# A minibinder against a Stentor ubiquitin-like domain

The starting design, a 92-residue minibinder, lays its first strand beside a target strand and its second helix against a target helix. The target is a ubiquitin-like domain-containing protein from Stentor coeruleus.

Target sequence: MEIRIQPSEYFMSDPFTISVPYTETLENTFYTITLTLNNYQVKEMNLFYKGRKLGPMNAKLNTFGLSDGETVELRKASSSCCVLI

Starting binder: SLNDLSRVEVKGKDGRLLFTIYVDGQTVIIKFNNDPELMKFTEEFFKEISKREGVDITVEEKGENELEITVDAPLKTIYEFLREFVKEVQNQ

Here is the predicted structure of the unmutated complex.
């Protein structure tokens, strides 16, 4: 399955394509992305498909309705934040 | 088959294809584009990583333009080594 990655400005990269199995996990898909974006870590990354954040990390890509040739958006992961009162 | 594996094409700064990486569990296959010097560098790189990290890594030549690299480590660690390798090659 070929997937087109659309990075946000944070990653300073043009769009690129990766190839992964339909049954690949989200986590391993992130690892594959880091081979192209090798100055960034998985913890800095979120994938969005049709405006929805993909997760959890152990979920298989085929559970999200992804198919060959689709575009997913790579966005900067937000830091965890607690609201302090 | 290789078509069923995670695959990344790695290009140089000029956009020339340097090699393609395929990952199958603990086995990494790297296909080079007629570049014996880069192939030798790759063999030496993974031997040095093996010493540095204390991880058992086997490198086998599978023909003129192909290495098969077996890494006795979790997949996360394999990708960390691959990322370091790609970064080093692209900064040359």
């Amino acid at each position: 399955m070929e997937i087109r990655i659309q990075p946000s400005e944070y990653f300073m990269s043009d769009p690129f394509t990766i190839s992964v199995p339909y049954t690949e996990t989200l986590e391993n898909t992130f690892y594959t992305i880091t081979l192209t974006l090798n100055n960034y870590q998985v913890k800095e990354m979120n994938l969005f498909y049709k405006g929805r954040k993909l997760g959890p990390m152990n979920a298989k890509l085929n559970t999200f309705g992804l198919s060959d040739g689709e575009t997913v958006e790579l966005r900067k992961a937000s830091s965890s934040c607690c609201v302090l009162i | 088959s290789l078509n069923d594996l995670s695959r990344v094409e790695v290009k140089g700064k000029d956009g020339r294809l340097l090699f393609t990486i395929y990952v199958d569990g603990q086995t990494v296959i790297i296909k080079f584009n007629n570049d014996p010097e880069l192939m030798k560098f790759t063999e030496e790189f993974f031997k040095e990583i093996s010493k540095r990290e204390g991880v058992d890594i086997t490198v086998e030549e599978k023909g003129e333009n192909e290495l098969e690299i077996t890494v006795d480590a979790p997949l996360k660690t394999i990708y960390e080594f691959l990322r370091e390798f790609v970064k080093e090659v692209q900064n040359q």

All structures here are computer models, and their effects on binding are predicted, not measured. Each mutant alters the incumbent, the best binder so far, and is compared with it.

## The first strand and its neighbours

Problem: Binder L5 grazes target S19 and P21, R7 forms a salt bridge with target E2 and a backbone hydrogen bond with S19, and V8 rests on target T32 and L35. What would you expect from L5G, R7P and V8I?

Solution: Expect far weaker binding. No reliable pose emerges. Proline lacks a backbone NH and may disrupt strand pairing, though the other mutations could contribute.

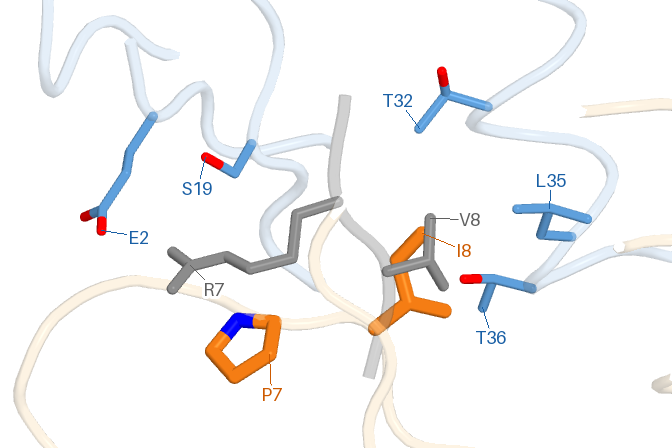
V8I and R7P near target E2, S19, T32 and L35, with old side chains gray, new ones orange and target residues blue. Throughout, dashed lines are the polar contacts of just the one model drawn; some don't hold up in repeat predictions, and the text doesn't count them.

Problem: Binder L5 skims the target, S6 hydrogen-bonds to target E24, and K87 to target N39. What is the predicted effect of L5Y, S6L and K87V?

Solution: Negative, strongly so. The binder cannot be placed with confidence. Neither leucine nor valine can replace those side-chain hydrogen bonds, which may matter.

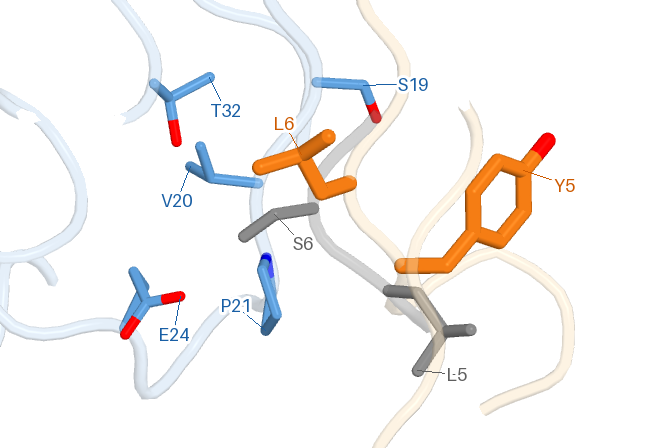
S6L and L5Y near target S19, P21 and E24.

Problem: Binder D4 brushes target P21, and R7 pairs with target E2 and S19. Would D4L and R7K compromise the hold?

Solution: Yes, the predicted hold weakens. L4 still only brushes P21. K7 keeps S19 but loses E2, and binder Y79 loses its hydrogen bond to target T32. These uncompensated losses may explain the decline.

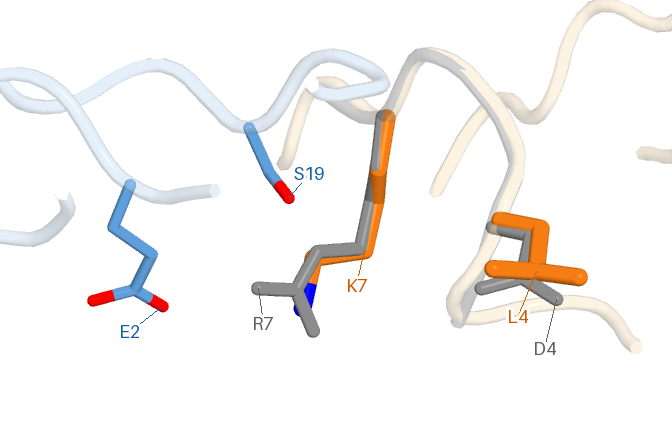
R7K and D4L with target E2 and S19.

## Helix 2 and the strand together

Problem: Binder L82 sits against target L35, V86 grazes L35 and N38, and K87 meets target N38 and N39. With L82K, V86E and K87Y, is predicted binding stronger or weaker?

Solution: Much weaker, with no dependable pose. Putting charges beside the greasy L35 is plausibly costly.

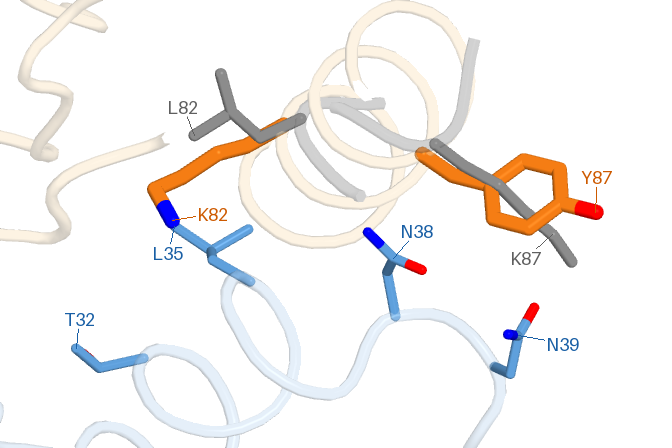
K87Y and L82K, overlaid on the incumbent's pose, near target L35, N38 and N39.

Problem: Binder V8 contacts target T32 and L35, K76 leans on target Y31, and K87 reaches target N38 and N39. Would V8N, K76W and K87D make the binder worse or better?

Solution: Far worse, by prediction, and its placement is uncertain. Polar asparagine may be a poor partner for L35, but its effect is not isolated.

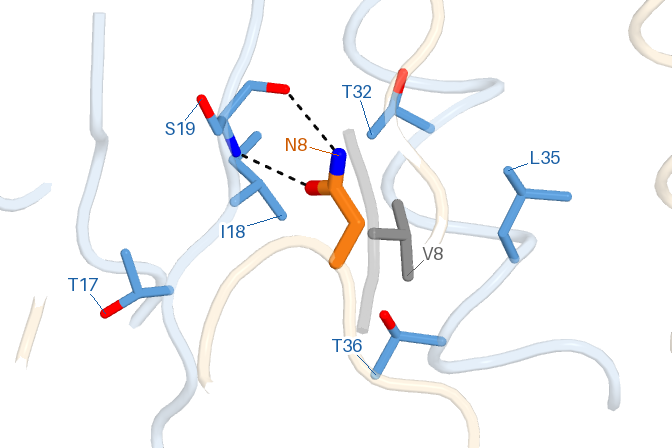
V8N near target I18, T32, L35 and T36.

Problem: Binder S6 bonds to target E24, R7 engages target E2 and S19, and R83 lies against target T34 and N38. What would you expect from S6K, R7Y and R83N?

Solution: Expect much weaker binding. No convincing complex forms, so contacts cannot explain the result.

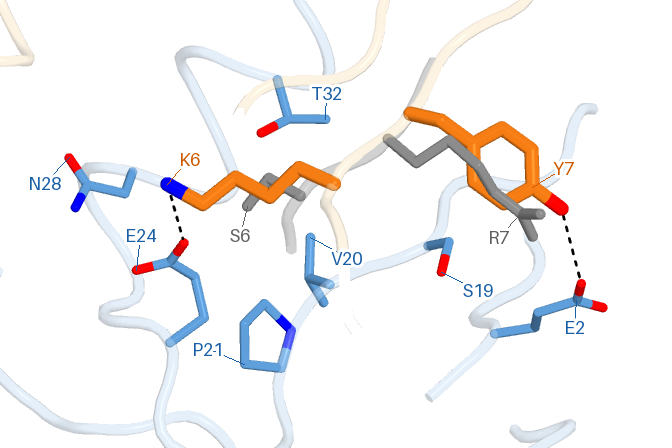
S6K and R7Y near target E2, S19 and E24.

Problem: Binder R7 bridges to target E2, while K87 touches target N38 and bonds to N39. What is the predicted effect of R7K and K87E?

Solution: Negative, by a wide margin. The E2 bridge and the bond from binder Y79 to target T32 disappear again, and E87 scarcely reaches either asparagine. Loosening both strand and helix probably adds up.

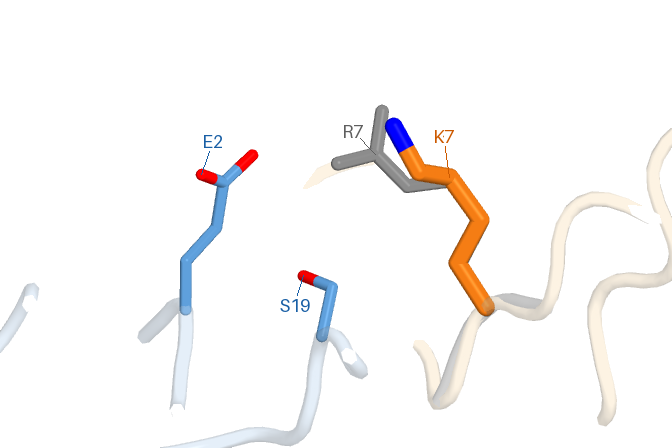
R7K with target E2 and S19.

Problem: Binder R7 meets target E2 and S19, K76 rests on target Y31, and V86 skims target L35 and N38. Would R7K, K76R and V86A compromise the hold?

Solution: Yes, the model predicts a severe loss. K7 lacks the salt bridge, but R76 keeps Y31, A86 remains marginal, and binder I21 gains contact with L35. These changes do not explain so large a drop.

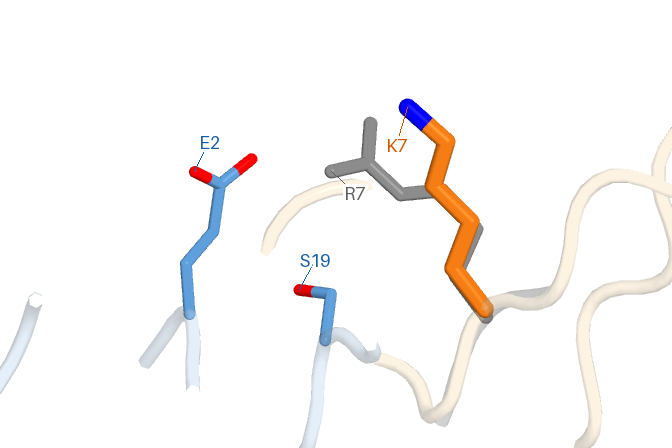
R7K beside target E2 and S19.

Problem: Binder S6 bonds to target E24, R7 to target E2 and S19, and R83 contacts target T34 and N38. With S6V, R7L and R83L, is predicted binding stronger or weaker?

Solution: Far weaker, without a trustworthy pose. Replacing these polar side chains with hydrocarbons may leave polar target groups unsatisfied.

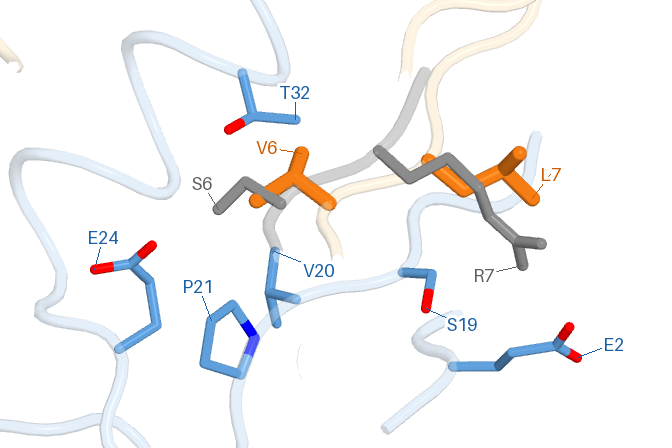
S6V and R7L near target E2, S19 and E24.

Problem: Binder R7 engages target E2 and S19, E43 in helix 1 has no steady target contact, and V86 grazes target L35 and N38. Would R7A, E43K and V86T make the binder worse or better?

Solution: Better, by prediction, and this mutant becomes the incumbent. A7 keeps only the S19 backbone bond, so the salt bridge is dispensable here. K43 still has no steady partner. T86 packs against L35 and hydrogen-bonds to its backbone and to N38. Binder V8 gains target I18 and T36, and binder I21 gains L35. Threonine's mix of methyl and hydroxyl plausibly suits this spot, though no mutation earns sole credit.

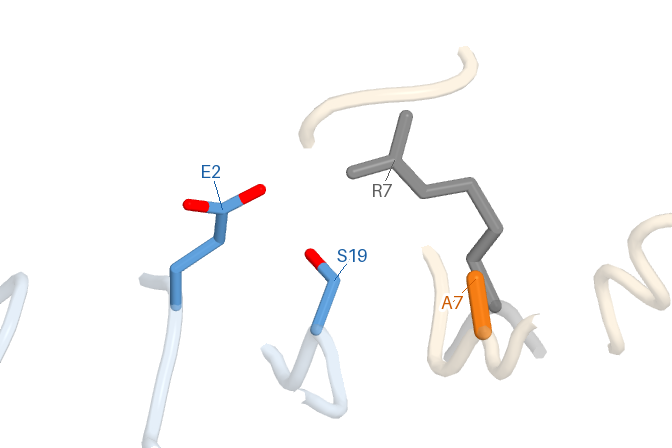
R7A with target E2 and S19.

## Around the target helix

Problem: Binder D4 brushes target P21, and R83 now hydrogen-bonds to the backbone of target N38 and Y40. What would you expect from D4L and R83L?

Solution: Expect far weaker binding. L4 remains peripheral, and L83 touches target T34 and N38 without those bonds. Binder T86 loses target L35. New backbone bonds, from binder E9 to target T36 and from T86 to N38, apparently cannot compensate.

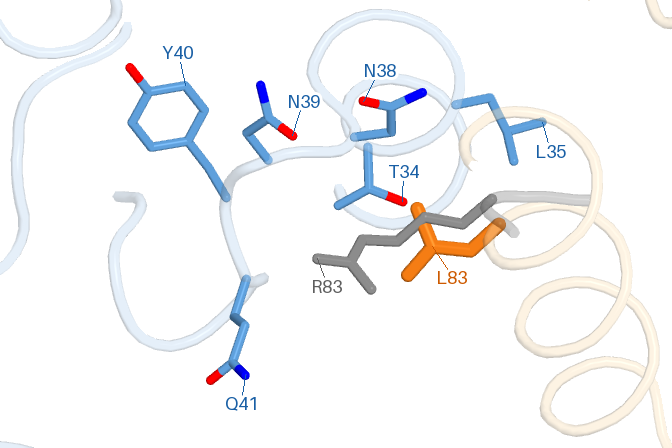
R83L near target T34, N38 and Y40.

Problem: Binder K76 leans on target Y31, and L82 on target L35. What is the predicted effect of K76W and L82P?

Solution: Negative, and heavily so. W76 finds no steady contact, P82 hardly reaches L35, and binder Y79 loses both L35 and its bond to target T32. Proline may distort helix 2.

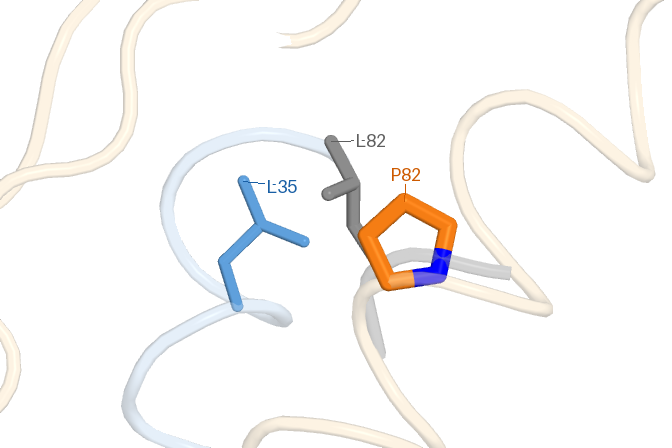
L82P beside target L35.

Problem: Binder L5 skims target S19, V20 and P21, and L82 rests on target L35. Would L5M and L82A compromise the hold?

Solution: Unlikely; the predicted hold tightens, making this the incumbent. M5 and A82 make only glancing contact, while binder S6 gains packing against target T32. A small, uncharged, helix-friendly residue at 82 may let the binder settle, but the contacts explain little and the mutations are not separated.

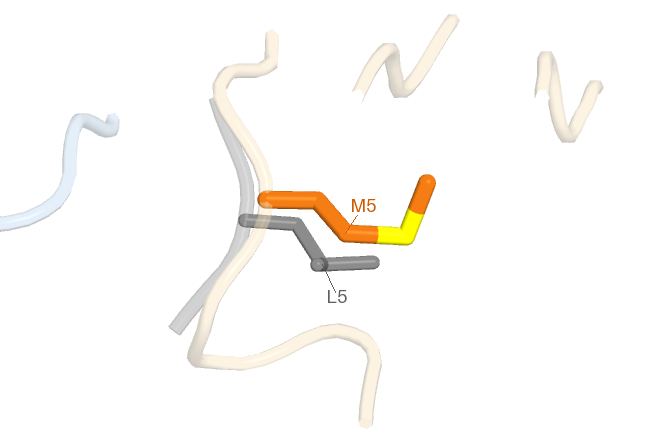
L5M, with no target residue close enough to draw.

Problem: Binder I21, in strand 2, touches target L35, and R83 bonds to the backbone of target N38 and Y40. With I21V and R83N, is predicted binding stronger or weaker?

Solution: Weaker. V21 keeps L35, and binder K87 gains a bond to the N38 backbone. N83 bonds to the backbone of target T34 instead, probably because it lacks arginine's reach.

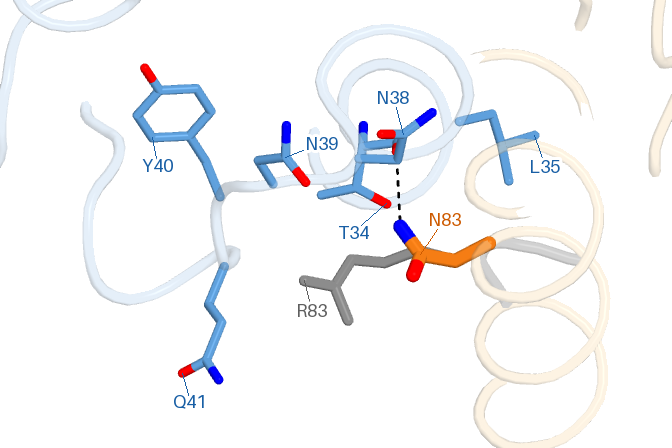
R83N near target T34, N38 and Y40.

Problem: Binder S6 meets target E24 and T32, A7 pairs with target S19, and V8 nestles among target I18, T32, L35 and T36. Would S6N, A7H and V8A make the binder worse or better?

Solution: Far worse, by prediction. N6 bonds to E24 and T32, H7 retains S19, and binder R83 gains target T34, but A8 only grazes valine's former partners. That lost packing likely outweighs the gains.

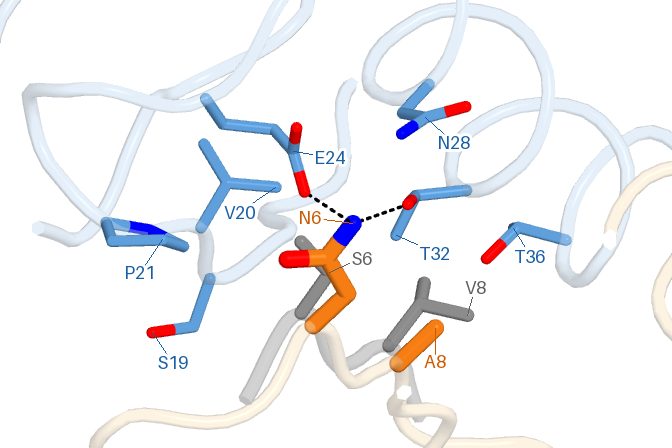
S6N and V8A near target E24, T32 and T36.

Problem: Binder Y79 packs against target Y31 and L35 and bonds to T32, while R83 bonds to the backbone of target N38 and Y40. What would you expect from Y79L and R83N?

Solution: Expect much weaker binding. L79 keeps only Y31, and N83 bonds to target T34 instead. The drop exceeds that of I21V with R83N, suggesting that tyrosine's ring and hydroxyl contribute.

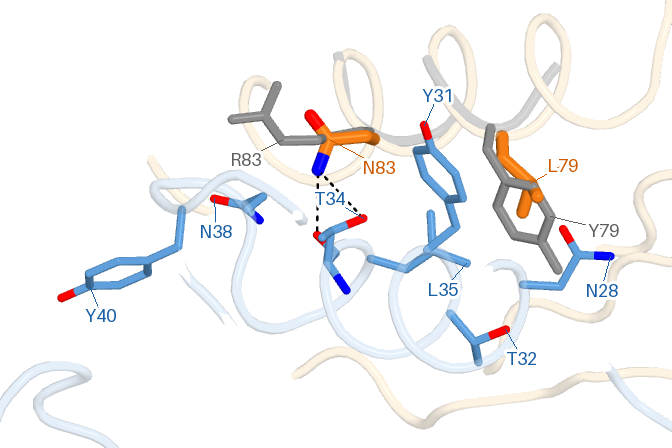
R83N and Y79L near target Y31, T32, T34, L35 and N38.

## What the target wants

The best design carries L5M, R7A, E43K, L82A and V86T. Its modelled interface is confident, and it is predicted to bind far better than the start.

Final binder: SLNDMSAVEVKGKDGRLLFTIYVDGQTVIIKFNNDPELMKFTKEFFKEISKREGVDITVEEKGENELEITVDAPLKTIYEFAREFTKEVQNQ

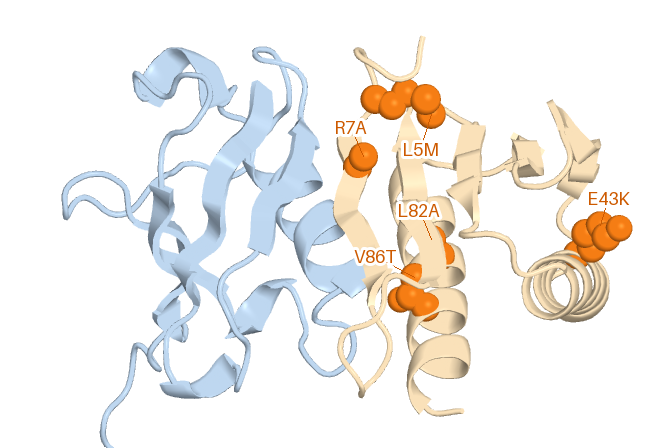
The final complex, with the target pale blue, the binder pale orange and mutated side chains as orange spheres.

The predictions favor nonpolar packing around target L35, supplied by binder V8, I21 and Y79, whose hydroxyl also bonds to target T32. Along the strand, they favor a small polar residue at binder position 6 for target E24, and backbone pairing with target S19 at position 7, where alanine suffices.

On helix 2, they favor K76 against target Y31, alanine at 82, a long hydrogen-bond donor at 83 for the backbone of target N38 and Y40, and threonine at 86. Binder K87 and Q90 complete the contact with N38.

With the caution that every mutation was tested alongside others, the predictions argue against proline in the binding strand or helix, charges at 82 and 86, acids at 87, and smaller side chains at 8, 79 or 83.